# Side-chain changes in a minibinder against a prolyl 4-hydroxylase domain protein

The target is a prolyl 4-hydroxylase alpha subunit Fe(2+) 2OG dioxygenase domain-containing protein from Gammaproteobacteria, possibly just one domain of it.

Target sequence: MPANVKTRILFRSKHLNLYLVRYPEGHKVGPHLDMISEGRLYKLNCVLVKPKAGGEFSCEKNIFNLFGRVYLFRPDLYQHRVSKIERGSRWLLSFSLNTPGAGEPA

Starting binder sequence: LKEFLRLLAKFPSDAKIALRKALKLLRGIKNGKAKEALRERSEEDISEGAEIFLDEFARDTKEIFKDTKDLDKFIATLEQILAALN

Predicted complex (target, then binder):
């Protein structure tokens, strides 16, 4: 676990979660998939605070994005990453939704 | 955007709660009330670590107030989704 990543759970249920997360300067997230046991995983991520430098999100395929801030994507299907935060902090508001069904793309 | 609505509509009770919480937070940021919007009403005894988190949030969200167009659009989008679930 990286030091100083802090998470606040705003809402949690079986299928739908809402988190507020702070990522500190120096933090990065390498290319990865989010692992799930069944169904499909969707995330709507809103970058509330962009760092002053670095900390850029990228994903192989997004369902959509809005002005580099709001991303809807399948973290269980498409590799995604966040570059190193060179200066400042990143604050993320994240909806996470696990729906029933096969794991294939819609 | 319709894609997110279709997904949330599978779990409408949970979706409404989560949307209301997200909107409360976003409106708080917009109005300069970020700490109040994030603070739990039923929890008065906040640890030093939790208070630091609130202070950092309030400090860092002030930096986005120069350009609130994206925030306004996101708020409106979530309001539309919530209305569609009612």
């Amino acid at each position: 676990m990286p030091a100083n990543v802090k998470t606040r759970i705003l809402f949690r249920s079986k299928h739908l979660n809402l988190y507020l997360v702070r990522y500190p300067e120096g933090h990065k997230v390498g290319p990865h998939l989010d692992m799930i046991s069944e169904g499909r995983l969707y995330k709507l991520n809103c970058v509330l605070v962009k760092p002053k430098a670095g900390g850029e999100f990228s994903c192989e395929k997004n369902i959509f994005n809005l002005f580099g801030r709001v991303y809807l994507f399948r973290p269980d299907l498409y590799q995604h990453r966040v570059s190193k935060i060179e200066r400042g902090s990143r604050w993320l508001l994240s909806f996470s939704l696990n729906t029933p069904g096969a794991g294939e793309p819609a | 955007l319709k894609e997110f609505l279709r997904l949330l509509a599978k779990f409408p009770s949970d979706a409404k709660i989560a949307l209301r919480k997200a909107l409360k937070l976003l409106r708080g940021i917009k109005n300069g009330k970020a700490k109040e919007a994030l603070r739990e009403r039923s929890e008065e005894d906040i640890s030093e670590g939790a208070e630091i988190f609130l202070d950092e949030f309030a400090r860092d969200t002030k930096e986005i107030f120069k350009d609130t167009k994206d925030l306004d659009k996101f708020i409106a989008t979530l309001e539309q989704i919530l209305a569609a679930l009612n």

All structures are predicted, and each outcome comes from comparing computed interfaces rather than from measurement.

## 1. I64E

Binder I64, in helix 4, rests against target L48 and V49. Once I64E is introduced, the predicted interaction strengthens. The glutamate still touches V49, hydrogen-bonds to the target's K50 backbone and forms a salt bridge with R69. It probably satisfies polar groups that isoleucine cannot. This variant becomes the parent, the design on which further changes are made.

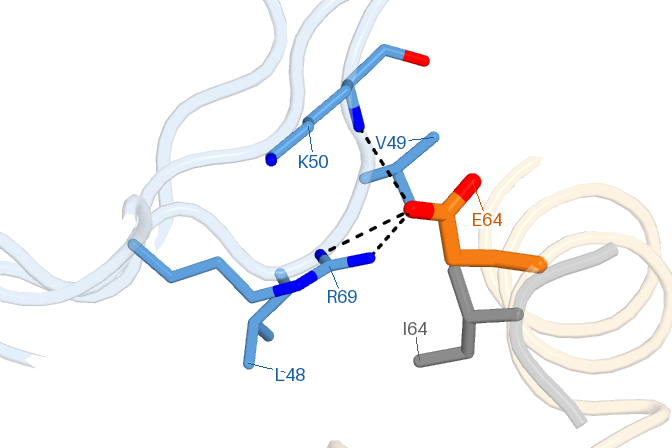
I64E beside target L48, V49, K50 and R69, with the old side chain gray, the new one orange and target residues blue. Throughout, dashed lines are the polar contacts of just the one model drawn; some don't hold up in repeat predictions, and the text doesn't count them.

## 2. E64D + K73I

Binder E64 links target K50 and R69, while K73 in helix 5 touches target F67. E64D + K73I is predicted to be unfavorable for binding. Aspartate keeps the salt bridge but loses the backbone bond, and isoleucine adds target L66. The shorter acid may lack reach, though either change could be responsible.

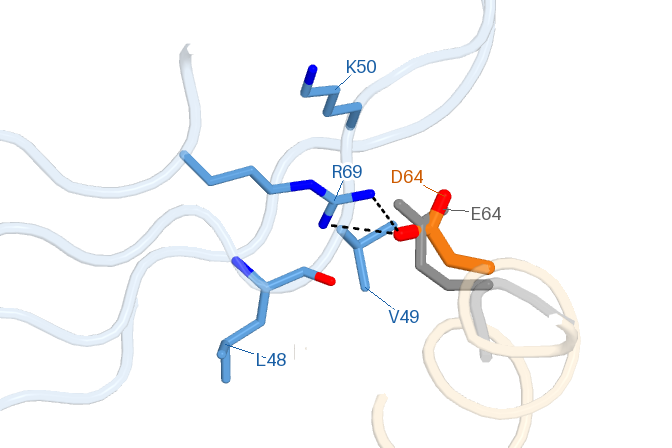
E64D with target L48, V49, K50 and R69.

## 3. A15E + K73T

Binder A15 in helix 2 grazes target L16, and K73 lies against target F67. When introduced into the parent, A15E + K73T impairs modelled binding. Both positions keep their partners, but contacts elsewhere with target L16 and F95 disappear. The contacts do not reveal which change is responsible.

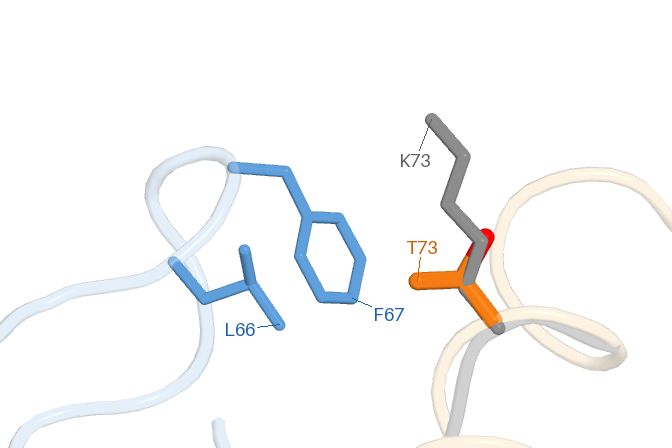
K73T near target L66 and F67.

## 4. A18S + F65K

Binder A18 in helix 2 meets target F11 and F95, and loop residue F65 covers target L48. Applied to the parent, A18S + F65K yields a binder predicted to be looser. Serine adds target L18, while lysine finds no stable partner. Both put polar groups by hydrophobic surface, a plausible cost.

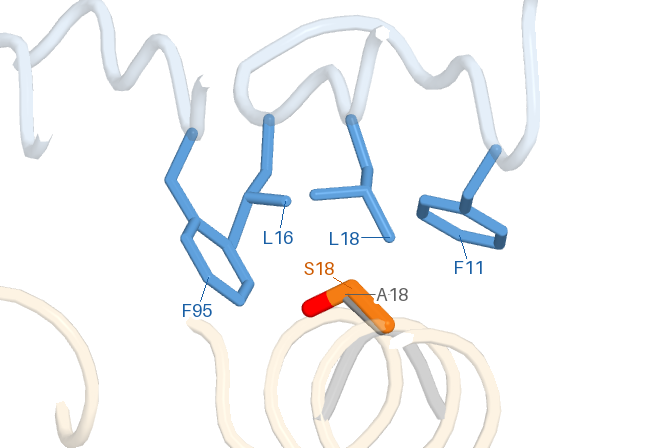
A18S among target F11, L16, L18 and F95.

## 5. F57W

Binder F57 in helix 4 contacts target L20 and W91. With F57W in place, the computed interaction is essentially unaltered. Tryptophan also reaches target L48, but binder E64 loses its backbone bond, so gain and loss may cancel. Neutral changes like this are not carried forward.

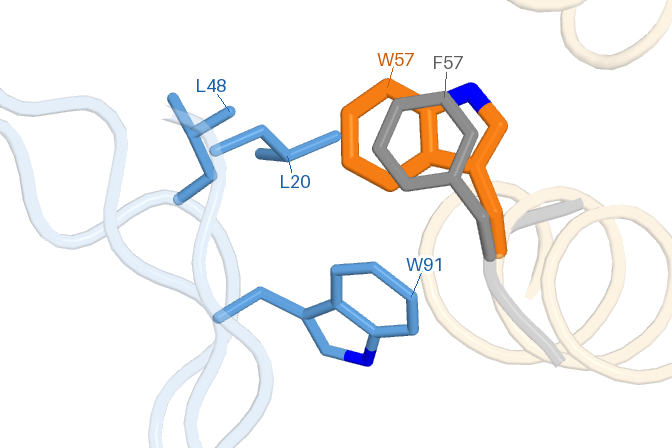
F57W with target L20, L48 and W91.

## 6. D14A

Binder D14 in helix 2 touches target F11 and hydrogen-bonds to S13. D14A is neutral for predicted binding. Alanine gives up that bond and sits against target F11 and L16, suggesting that a small nonpolar contact serves about as well.

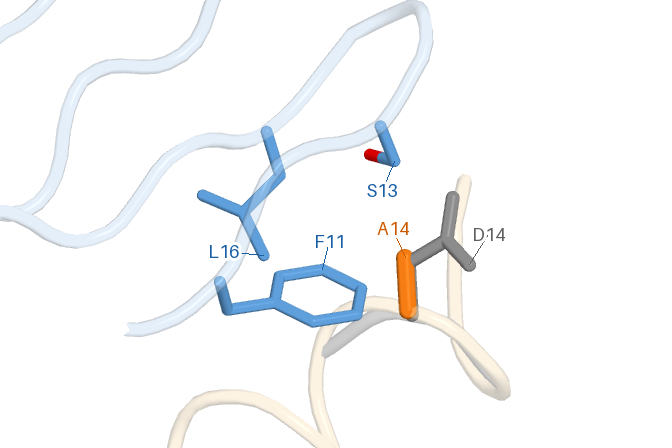
D14A beside target F11, S13 and L16.

## 7. I17N

Binder I17 in helix 2 leans on target F11. Introducing I17N has no appreciable effect on modelled binding. Asparagine touches the same ring, so this position apparently does not require a hydrophobic side chain.

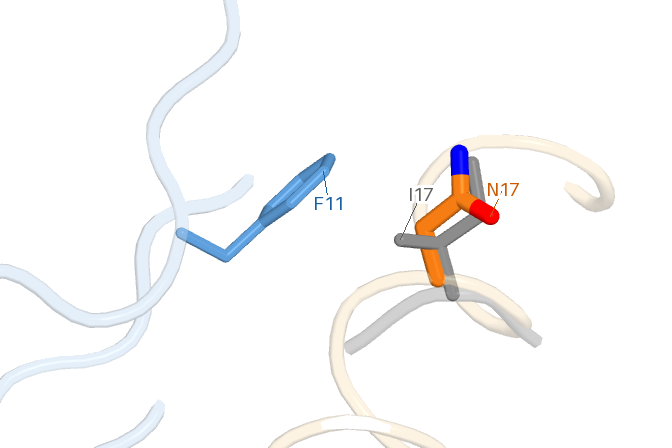
I17N next to target F11.

## 8. A50D

Binder A50 in helix 4 only brushes target R8. A50D yields a binder predicted to match the parent. Aspartate forms a salt bridge with R8, but the attraction may merely repay the cost of stripping water from the charges.

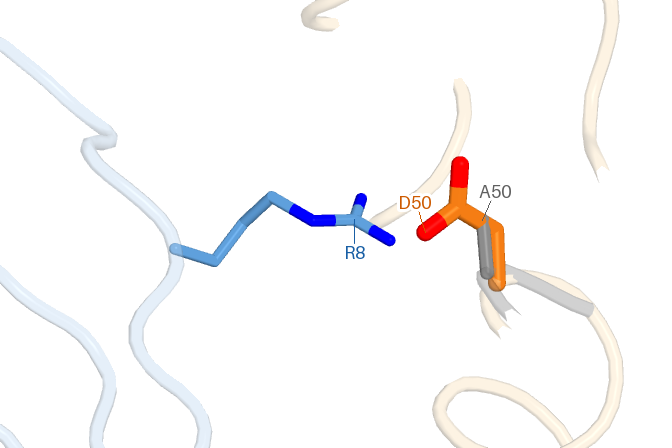
A50D with target R8.

## 9. E64M + D70E

Binder E64 contacts target V49, K50 and R69, and D70 in helix 5 meets target F67 and R69. Once E64M + D70E is introduced, the predicted interaction weakens. E70 retains a salt bridge to R69, whereas methionine trades its position's polar links for contact with target L48. That trade is a likely cause, echoing the original isoleucine, but it is not tested alone.

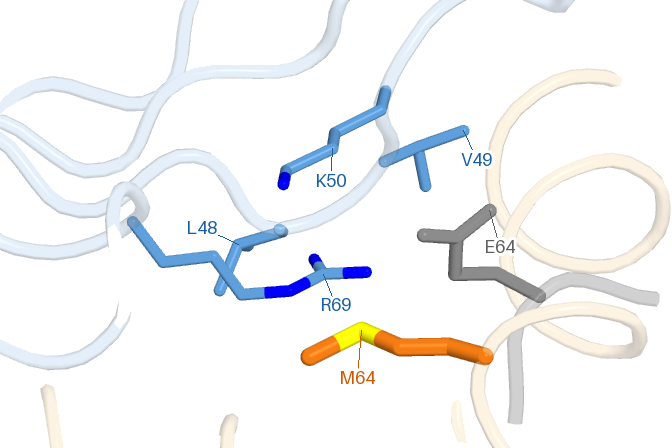
E64M with target L48, V49, K50 and R69.

## 10. S42Q

Binder loop residue S42 makes glancing contact with target R8. S42Q is computed to be neutral for binding. Glutamine has no consistent target partner, so this position probably contributes little.

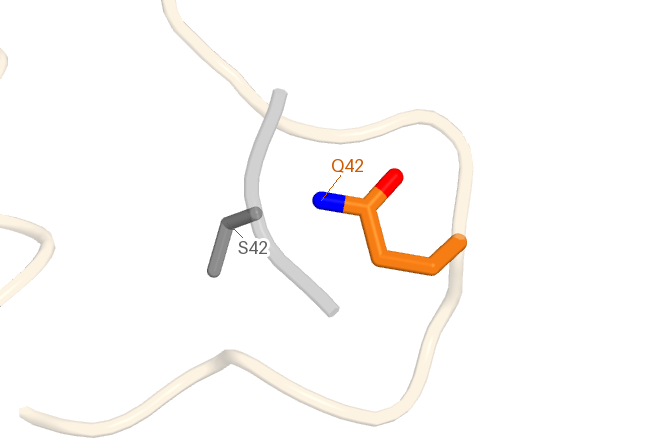
S42Q, with the old binder overlaid on the new pose and no target residue close enough to draw.

## 11. L38F + F74D

Binder L38 in helix 3 touches target L20, while F74 in helix 5 nestles among target C46, V47, L48, F67, R69 and V70. In the parent, L38F + F74D severely impairs predicted binding. F38 adds target R8 and L10, but D74 scarcely reaches its neighbors. A short acid on this largely nonpolar patch is the likelier culprit, although L38F may contribute.

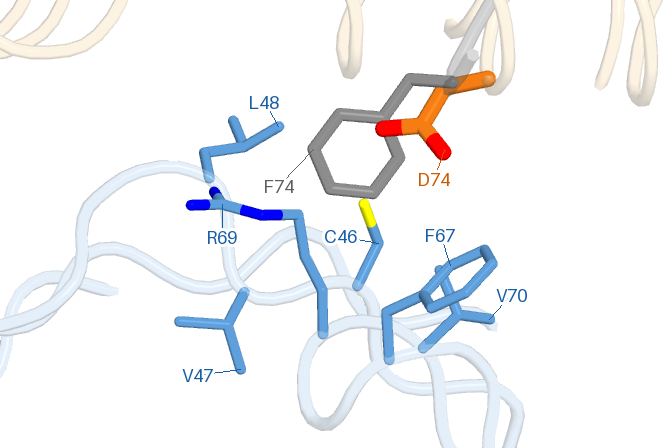
F74D among target C46, V47, L48, F67, R69 and V70.

## 12. F11W + L54F

The binder's own F11, in a loop, touches target H15 and L97, while L54 in helix 4 has no stable target contact. F11W + L54F yields a binder modelled as equivalent to the parent. Tryptophan extends to target T99 and P100, and F54 reaches target R8. These additions may be too peripheral to matter.

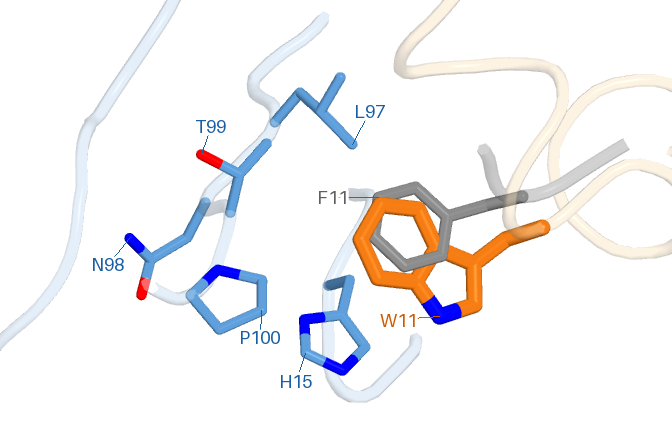
F11W with target H15, L97, N98, T99 and P100.

## 13. D60K + T61M

In helix 4, binder D60 touches target V49 and hydrogen-bonds to W91, while T61 grazes V49. With D60K + T61M introduced, the computed interaction weakens. Both new residues touch W91, and methionine also meets target L48. Lysine cannot accept the indole's hydrogen bond and brings positive charge near target R22, which may explain the result, though T61M could share the blame.

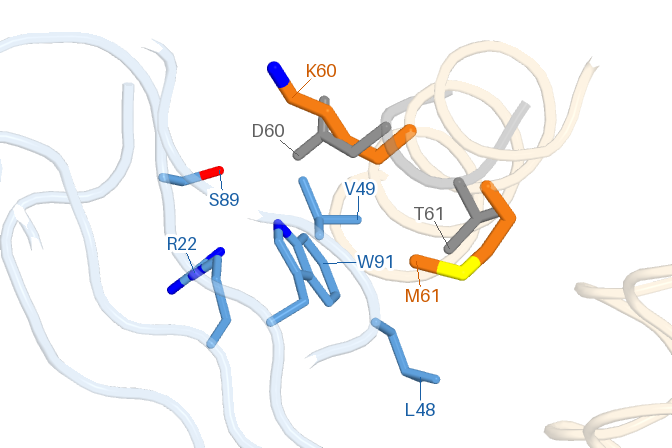
D60K + T61M with target R22, L48, V49, S89 and W91.

## 14. F4I + F11D

Binder F4 in helix 1 contacts target L44 and L72, and binder F11 meets target H15 and L97. F4I + F11D is predicted to be strongly unfavorable. Isoleucine keeps its partners and adds target F64, but aspartate loses L97 and hardly reaches H15. Reduced hydrophobic cover is the probable cost, with each change's share unresolved.

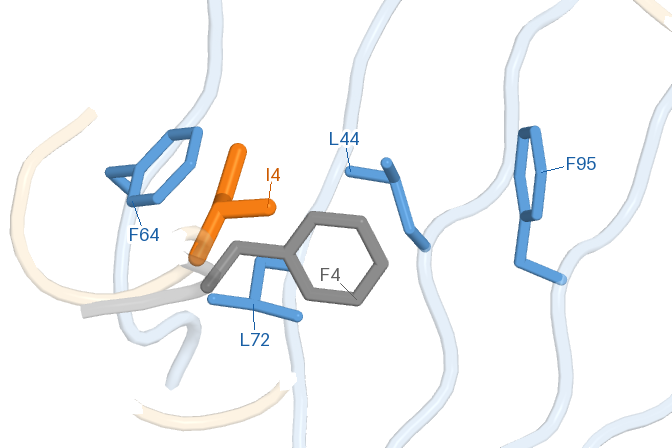
F4I among target L44, F64, L72 and F95.

## 15. D14V + A22K

In helix 2, binder D14 contacts target F11 and S13, and A22 lightly touches target L18, L93 and F95. Introducing D14V + A22K greatly impairs modelled binding. Valine makes the same contacts as the neutral alanine in trial 6. Suspicion therefore falls on lysine, which puts a long, charged side chain against target L93.

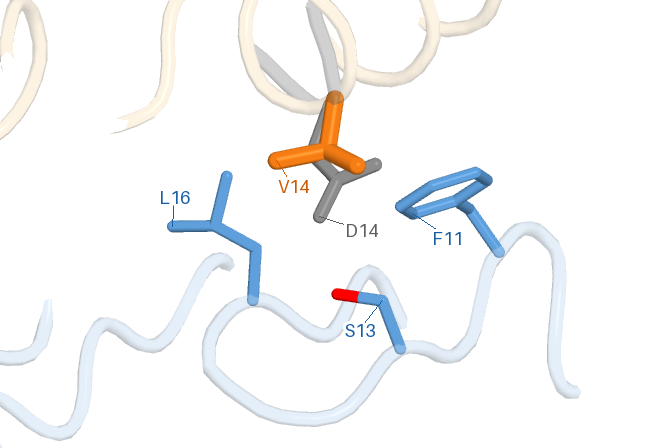
D14V beside target F11, S13 and L16.

## 16. L7D

Binder L7 in helix 1 lies against target Y42 and L97. Applied to the parent, L7D yields a binder predicted to be tighter. Aspartate forms a salt bridge with target R40, hydrogen-bonds to Y42 and touches T99. It seems to suit polar neighbors that leucine leaves unpaired. The parent now carries I64E + L7D.

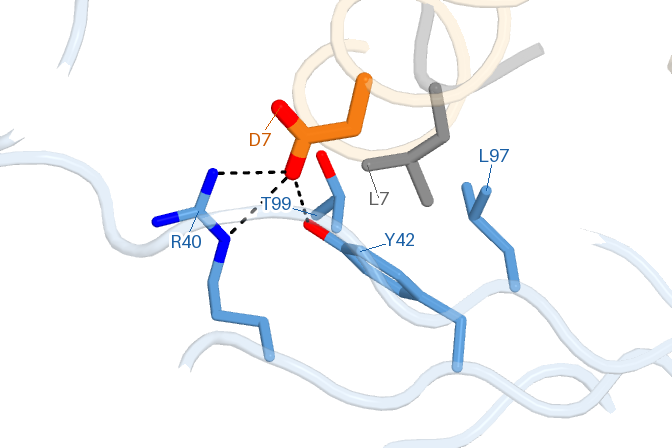
L7D with target R40, Y42, L97 and T99.

## 17. R41L + F74M

Binder R41 in helix 3 has no lasting target contact, while F74 covers the patch around target L48 and V70. Once R41L + F74M is introduced, the predicted interaction strengthens. Leucine brushes target I9 and L10, and methionine keeps only target L48, R69 and V70. A flexible side chain may fit more easily, or removing a charge near target R8 may help, but the contacts do not settle this. Both changes join the parent.

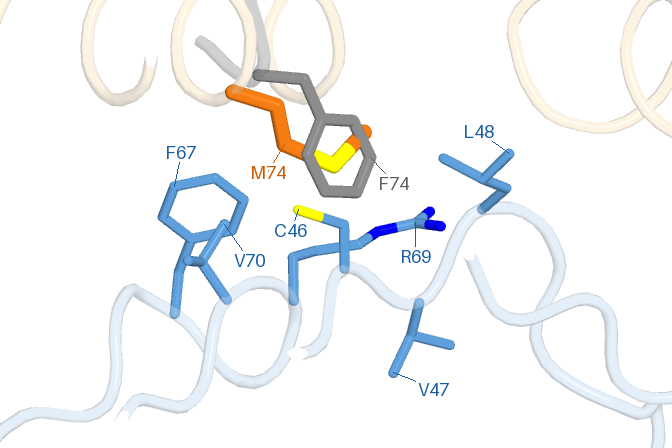
F74M among target C46, V47, L48, F67, R69 and V70.

## 18. E64S

Binder E64 still touches target V49, pairs with R69 and bonds to the K50 backbone. E64S is neutral for predicted binding. Serine keeps V49 and hydrogen-bonds to R69 and the target's L48 backbone, suggesting that hydrogen bonding matters more here than charge. The parent keeps E64.

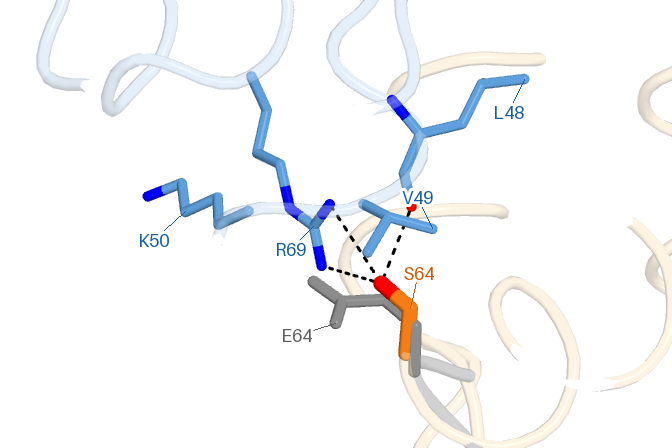
E64S with target L48, V49, K50 and R69.

## What the target wants from a binder

The best design in the series carries L7D + R41L + I64E + F74M. It has a confidently modelled interface and is predicted to bind far better than the start.

Final sequence: LKEFLRDLAKFPSDAKIALRKALKLLRGIKNGKAKEALRELSEEDISEGAEIFLDEFARDTKEEFKDTKDLDKMIATLEQILAALN

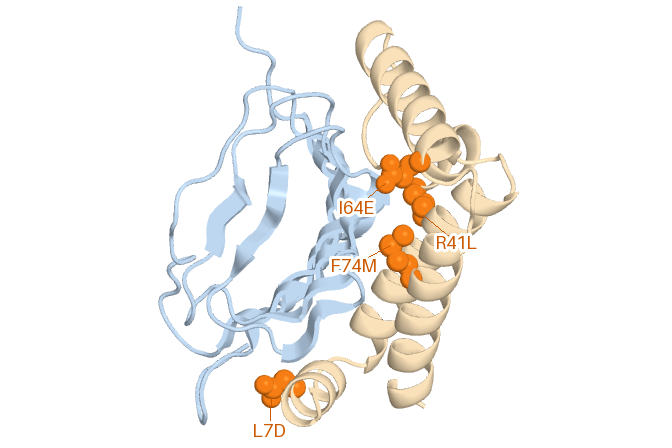
The final complex, with the target pale blue, the binder pale orange and side chains that differ from the start as orange spheres.

The predictions favor hydrophobic cover over the target's strands. Binder F4, L8 and F11 gather around target L97, A18 and A22 face the patch around target L18 and F95, and F53 and F57 cover target L20 and W91. Binder F65 and M74 lie against target L48.

Around that core, the predictions favor well-placed polar groups: aspartate at binder position 7 for target R40 and Y42, and glutamate or serine at 64 to reach both target R69 and the nearby backbone. An acceptor at 60 for target W91 probably helps too. Binder positions 14, 17, 42 and 50 look more tolerant.

Although the evidence comes from paired changes, the predictions disfavor charge at binder positions 11, 22 and 74 most strongly, and also lysine at 60 or 65. A larger ring or an extra salt bridge does not necessarily improve predicted binding.